A helical minibinder against a colicin immunity protein

The target is a colicin immunity protein from Pseudomonadota, or possibly one domain of it. Such proteins protect bacteria from colicin toxins.

Target sequence: MEIKQKNNLVDRSLVYGNENDFYDLGGSIIMKLTPQAAMSVCKSAAKRGVLIWRIEGGIKHLPSTEFPCGAFEARLDCIWDGPNPPMSMQEAAIVNRQAYDFIKEESLNHNAFIITATEVNKNYNRS

Starting binder, 89 residues: MRRRRRRVSLEDAKRNKDRLLDLFPAFLSSLKKDGSEESRRKAENIFKAVEERIDSGFLKYYKENPSEEFKKFYRSIKPEFRREYRKFQ

The site combines a strand surface, including target W53, R54, E56 and F72 to A74, with loops bearing L9, R12, I29, I30 and L76. The binder covers it with two helices and an N-terminal loop. All structures and outcomes here are computed rather than measured.

1. The first variant makes N16I and R19K in helix 1. N16 hydrogen-bonds to target R54 and touches I79, while R19 pairs with target D81 but lies near the like-charged R126. The variant comes out ahead in the prediction and becomes the working design. I16 hydrogen-bonds to R54 through its backbone and packs against target L76 and I79. K19 keeps the salt bridge, bonds to the target backbone at W53 and G82, and avoids R126. Better nonpolar packing and less repulsion may both contribute.

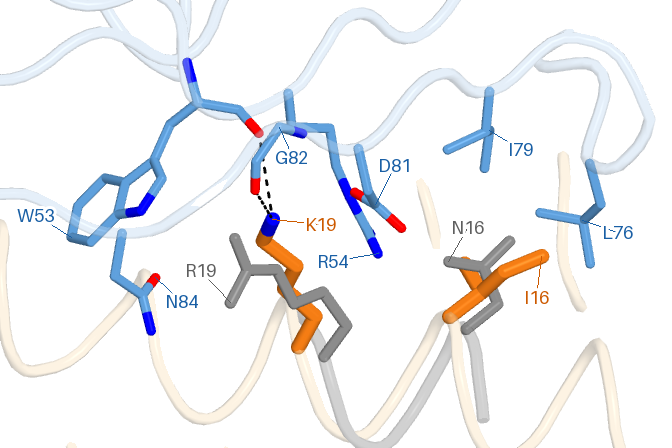
N16I and R19K near target W53, R54, L76, I79 and D81, with old side chains gray, new ones orange and target residues blue. In every panel, a dashed line is a polar contact in that particular model; the discussion ignores those that don't recur across predictions.

2. Next come K19A, L23G and E38W. K19 pairs with target D81, L23 rests on target W53, R54 and T116, and E38 in helix 2 grazes target N8. The calculation strongly disfavors this set. W38 reaches target L9, but A19 and G23 hardly meet the target. Stripping those side chains is the likely cost, and glycine may also loosen the helix.

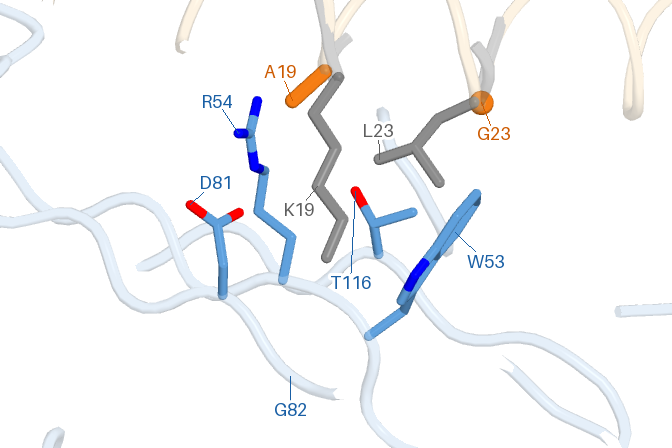
K19A and L23G beside target W53, R54, D81 and T116.

3. R3E, F24Y and K42M alter peripheral residues: R3 has no lasting contact, F24 brushes target I29, and K42 skims target N8 and L9. The variant comes out behind. M42 settles against N8 and the other positions change little, so the contacts leave the loss unexplained.

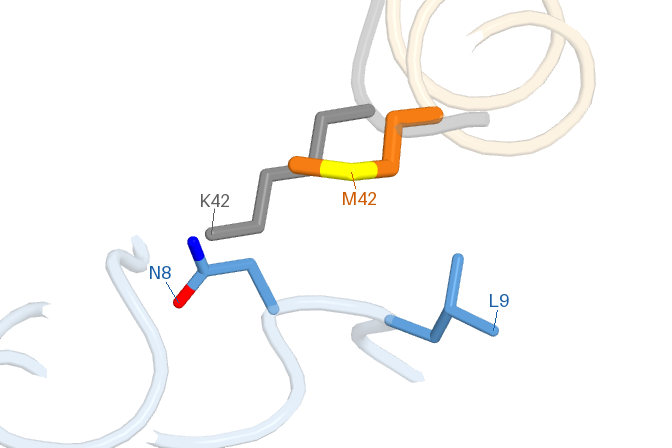
K42M beside target N8 and L9.

4. L23I reshapes the side chain on target W53, R54 and T116, and R41L replaces a helix 2 arginine lying on target L9. The calculation favors the pair, and both enter the working design. I23 now contacts target I29 along with W53 and T116, while L41 stays on L9. Both plausibly suit these nonpolar neighbors, though their effects cannot be separated.

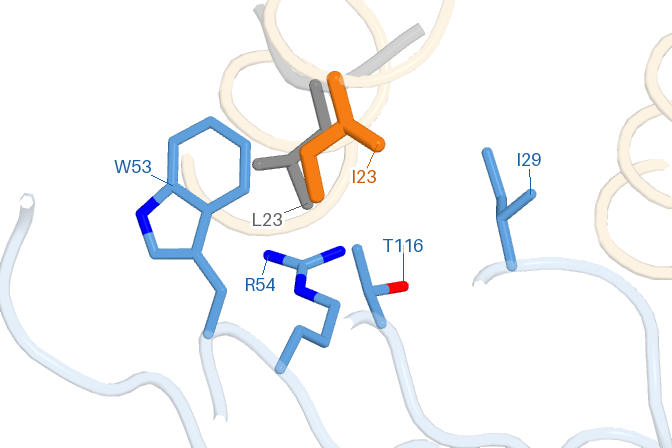
L23I among target I29, W53, R54 and T116.

5. R5I and F24A replace residues that only brush target D77 and I29, respectively. The prediction puts this variant far behind. Neither new residue holds a contact, and binder F27 leaves target I29 while K19 loses its bond to target W53. F24 may help position helix 1 more than its light contact suggests.

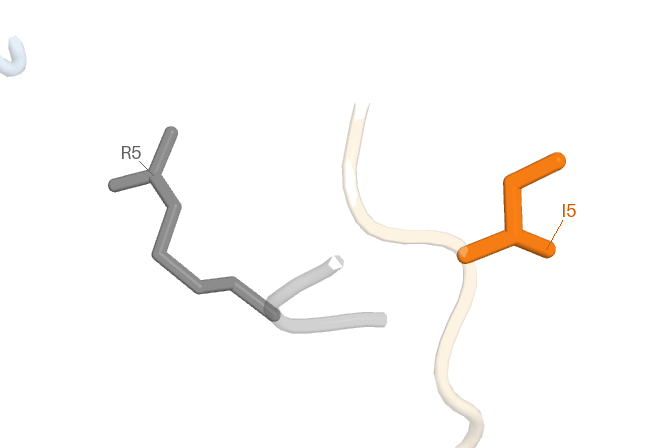
R5I, with the old binder laid onto the new pose and no target residue close enough to draw.

6. F24Y, F27I and E38A are tried together. F27 lies across target S28, I29 and T116, whereas F24 and E38 graze target I29 and N8. The result is about level, so the working design stands. I27 keeps only I29, but binder S30 gains a hydrogen bond to target K122, and binder E52 switches its salt bridge from target K32 to R12. Gains and losses may offset each other.

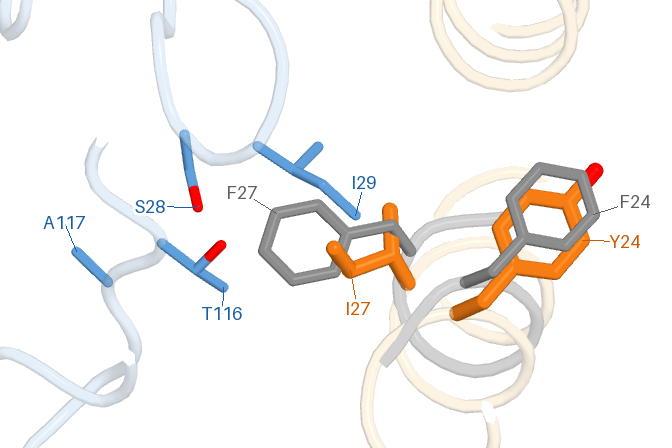
F27I and F24Y near target S28, I29 and T116.

7. R15S removes an arginine that pairs with target D81 but sits near target R54, and K42E reverses a charge resting on target L9. The calculation is essentially indifferent, and neither is kept. S15 gives up both attraction and repulsion, which may cancel, while E42 shifts to target N7 and N8.

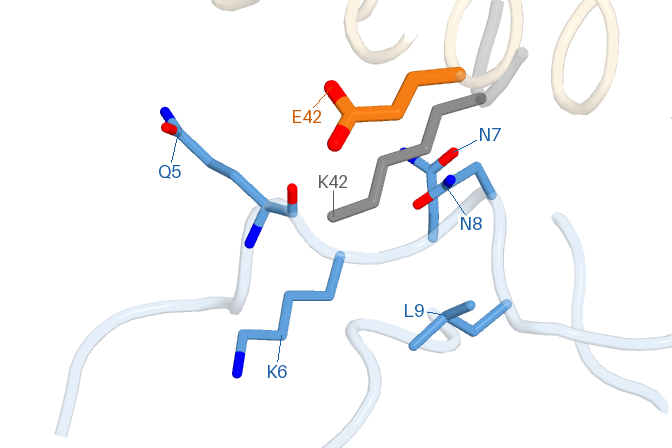
K42E along the target segment from Q5 to L9.

8. E38D shortens the glutamate grazing target N8, and F58M replaces a helix 2 ring packed against target L76. This variant falls far behind in the prediction. D38 and M58 keep the same neighbors, but binder E52 loses target K32 and F72. Flexible methionine may brace this region less well, although the contacts do not settle the cause.

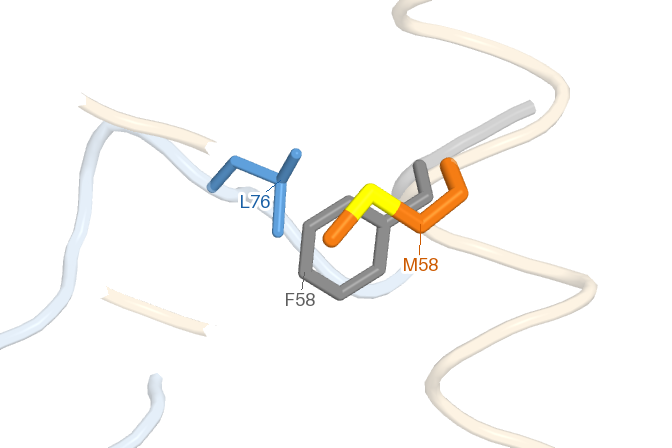
F58M beside target L76.

9. R6N and E38Y change residues in fleeting contact with target D77 and N8, respectively. The prediction hardly moves, and the working design is unchanged. N6 has no stable partner and Y38 lies against target L9, so extra packing at this edge seems to add little.

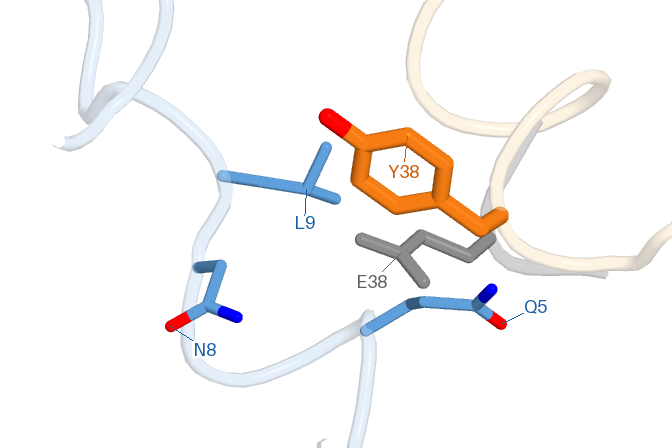
E38Y near target Q5, N8 and L9.

10. L20F enlarges a helix 1 residue just within reach of target I29 and R54. E52F replaces the glutamate that pairs with target K32 and rests on F72. The pair is heavily disfavored. F52 retains F72 but cannot form the salt bridge, and F20 presses on target E56. Losing a charge pair and crowding an acid with a ring could each be costly.

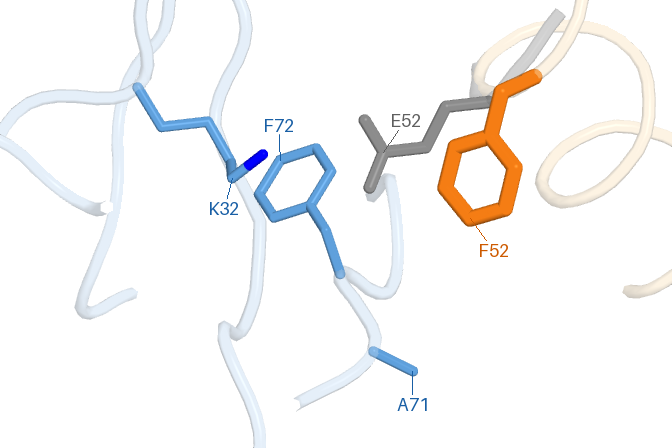
E52F beside target K32, A71 and F72.

11. This variant combines R5L, F24M and E52V. R5 and F24 lightly touch target D77 and I29, and E52 engages target K32 and F72. It comes out far behind, and the binder shifts on the target. V52 only grazes target R12, L5 and M24 hold no contact, and binder S56 loses its hydrogen bonds to the target backbone. A second large loss without E52 suggests that the acid helps locate helix 2.

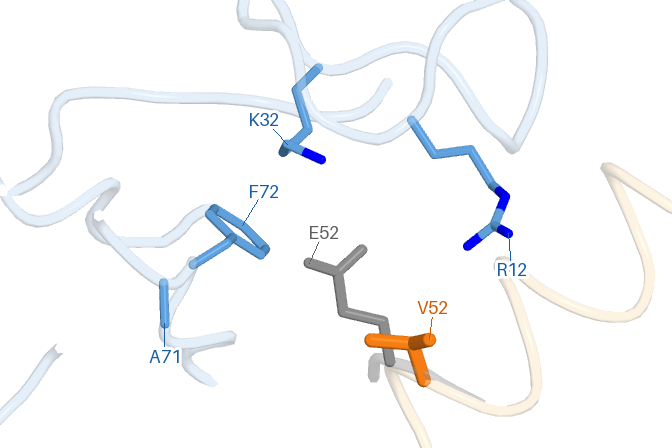
E52V near target R12, K32 and F72.

12. I16V trims the residue on target L76 and I79. R53V replaces a helix 2 arginine that pairs with target E56, bonds to the backbone of I29 and packs against I114. The calculation disfavors this by a wide margin. V16 loses L76, and V53 touches target E56 and A74 with no polar group to offer. The arginine's lost network is probably the greater cost.

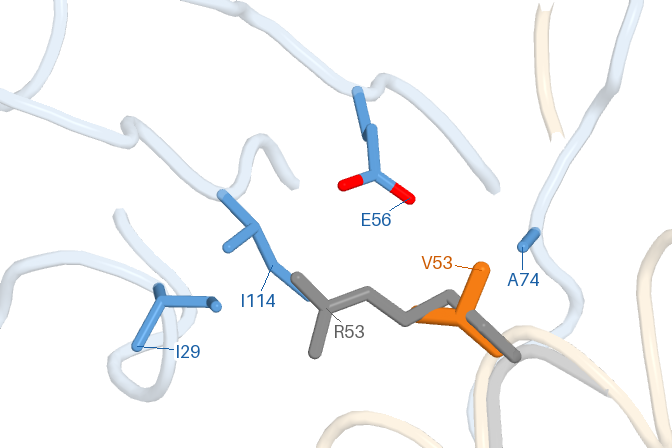
R53V among target I29, E56, A74 and I114.

13. R6L changes a loop residue that skims target D77, and S56T adds a methyl to the serine bonded to the target backbone at F72 and A74. The variant roughly ties and is not adopted. L6 finds no steady partner. T56 keeps the A74 bond and trades the F72 bond for packing on target E73, apparently an even exchange.

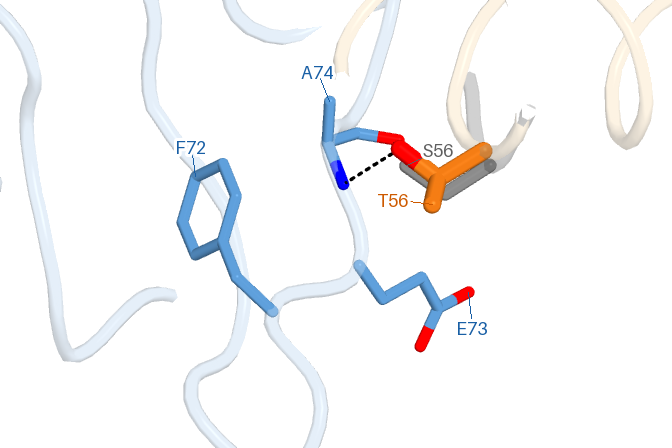
S56T alongside target F72, E73 and A74.

14. R5L, I46A and K60Q follow. R5 brushes target D77, I46 in helix 2 sits on target I29 and I30, and K60 pairs with target E73. The variant comes out ahead, and all three are carried forward. L5 packs against D77, A46 keeps only I30, and Q60 loses its contact. Binder F24 now packs on target I29, and A26 on target W53 and Y124. A smaller residue at 46 may let helix 1 seat more closely, but its effect is not isolated.

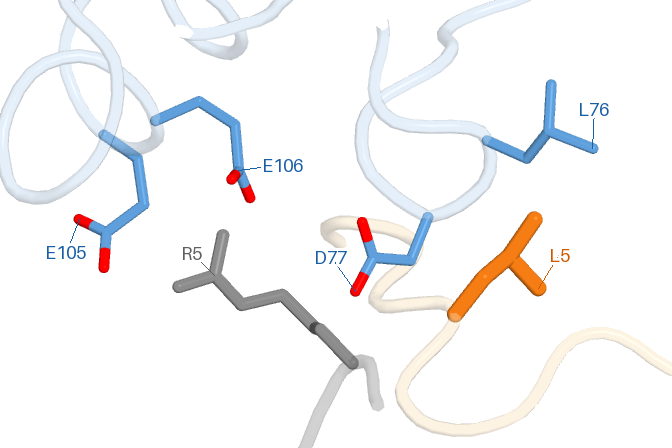
R5L near target L76, D77, E105 and E106.

15. F27Y adds a hydroxyl to the ring on target I29, and A46L enlarges the residue on target I30. The calculation disfavors the combination. Y27 hydrogen-bonds to target S28 and the A117 backbone, and L46 reaches I29, yet binder F24 and A26 lose I29 and W53, respectively. The added bulk may displace helix 1.

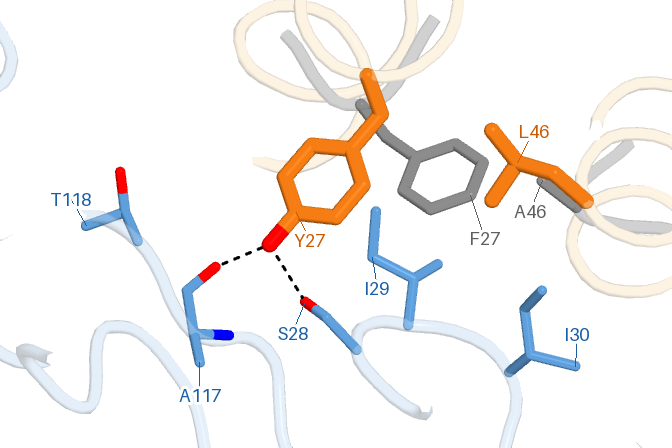
F27Y and A46L near target S28, I29, I30 and A117.

16. K42Q, A49D and Y61F alter helix 2 residues resting on target L9, I30 and L76, respectively. The variant lands far behind in the prediction. Q42 and F61 keep their partners. D49 forms salt bridges with target R12 and K32 but leaves I30, and binder N45 loses its hydrogen bonds to target V10 and R12. The new charge pairs seem poor compensation for that fit.

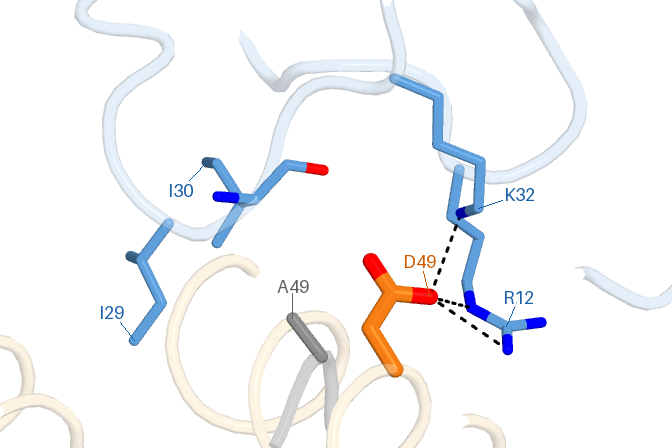
A49D among target R12, I29, I30 and K32.

17. L20P changes a leucine loosely touching target I29, R54 and E56, and A46V enlarges the alanine on target I30. These replacements are strongly disfavored. P20 contacts R54 and V46 adds I29, but binder I16 loses target I79, and I23 loses R54 and T116. Proline probably distorts helix 1, and valine may share the blame.

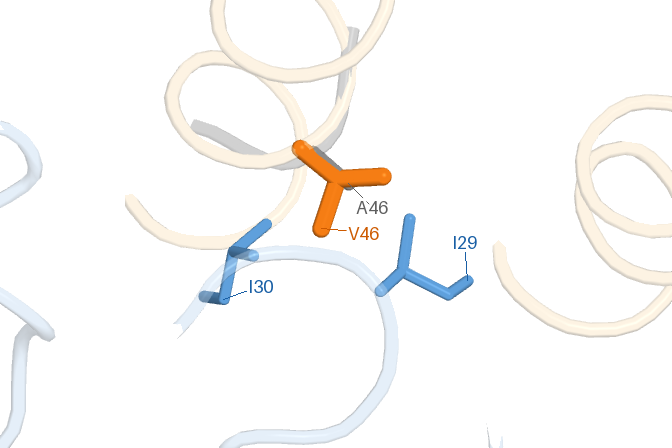
A46V, from the variant with L20P, beside target I29 and I30.

18. L5A shortens the leucine on target D77, and A46V again replaces the alanine on target I30. The prediction places this variant far behind. A5 merely grazes target R75, while V46 moves onto target I29 and binder F24 loses that contact. Competition for I29 would fit the other enlargements of A46, though the lost loop packing may matter too.

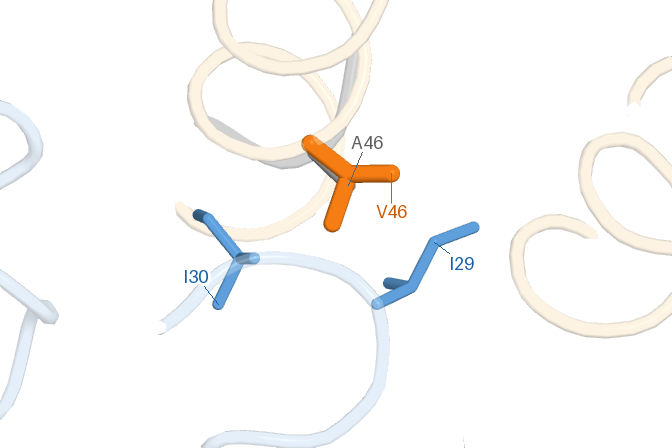
A46V, from the variant with L5A, beside target I29 and I30.

The best design overall is variant 14, carrying R5L, N16I, R19K, L23I, R41L, I46A and K60Q. It comes out far ahead of the start, with a confidently predicted interface.

Final binder: MRRRLRRVSLEDAKRIKDKLLDIFPAFLSSLKKDGSEESRLKAENAFKAVEERIDSGFLQYYKENPSEEFKKFYRSIKPEFRREYRKFQ

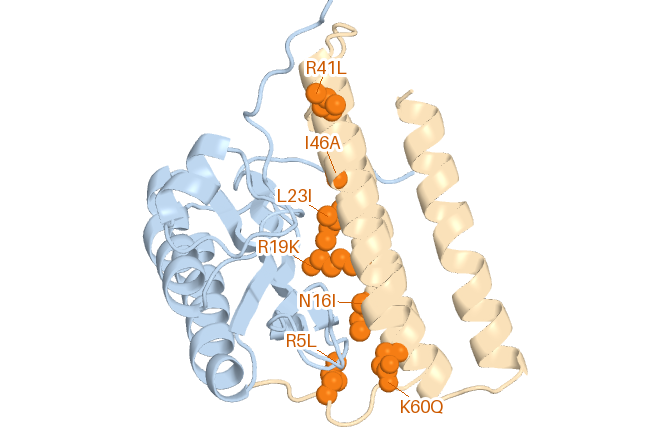
The final complex, target pale blue and binder pale orange, with side chains that differ from the start as orange spheres.

For this target, the predictions favor nonpolar packing held by a few polar anchors, with the caution that every replacement was tested alongside others. On helix 1, they favor isoleucine at 16 against target L76 and I79, lysine at 19 for target D81, isoleucine at 23 by target W53, and phenylalanine at 24 by target I29. On helix 2, they favor leucine at 41 on target L9, alanines at 46 and 49 over target I30, and phenylalanine at 58 on target L76. The polar anchors there are N45 for target V10 and R12, E52 for target K32, R53 for target E56, and a small hydroxyl at 56 for the target backbone. Leucine suits loop position 5, while 6 and 15 appear tolerant and K60 seems dispensable. The predictions argue against glycine or proline in helix 1, enlarging A46, an acid at 49, and nonpolar replacements for K19, E52 or R53.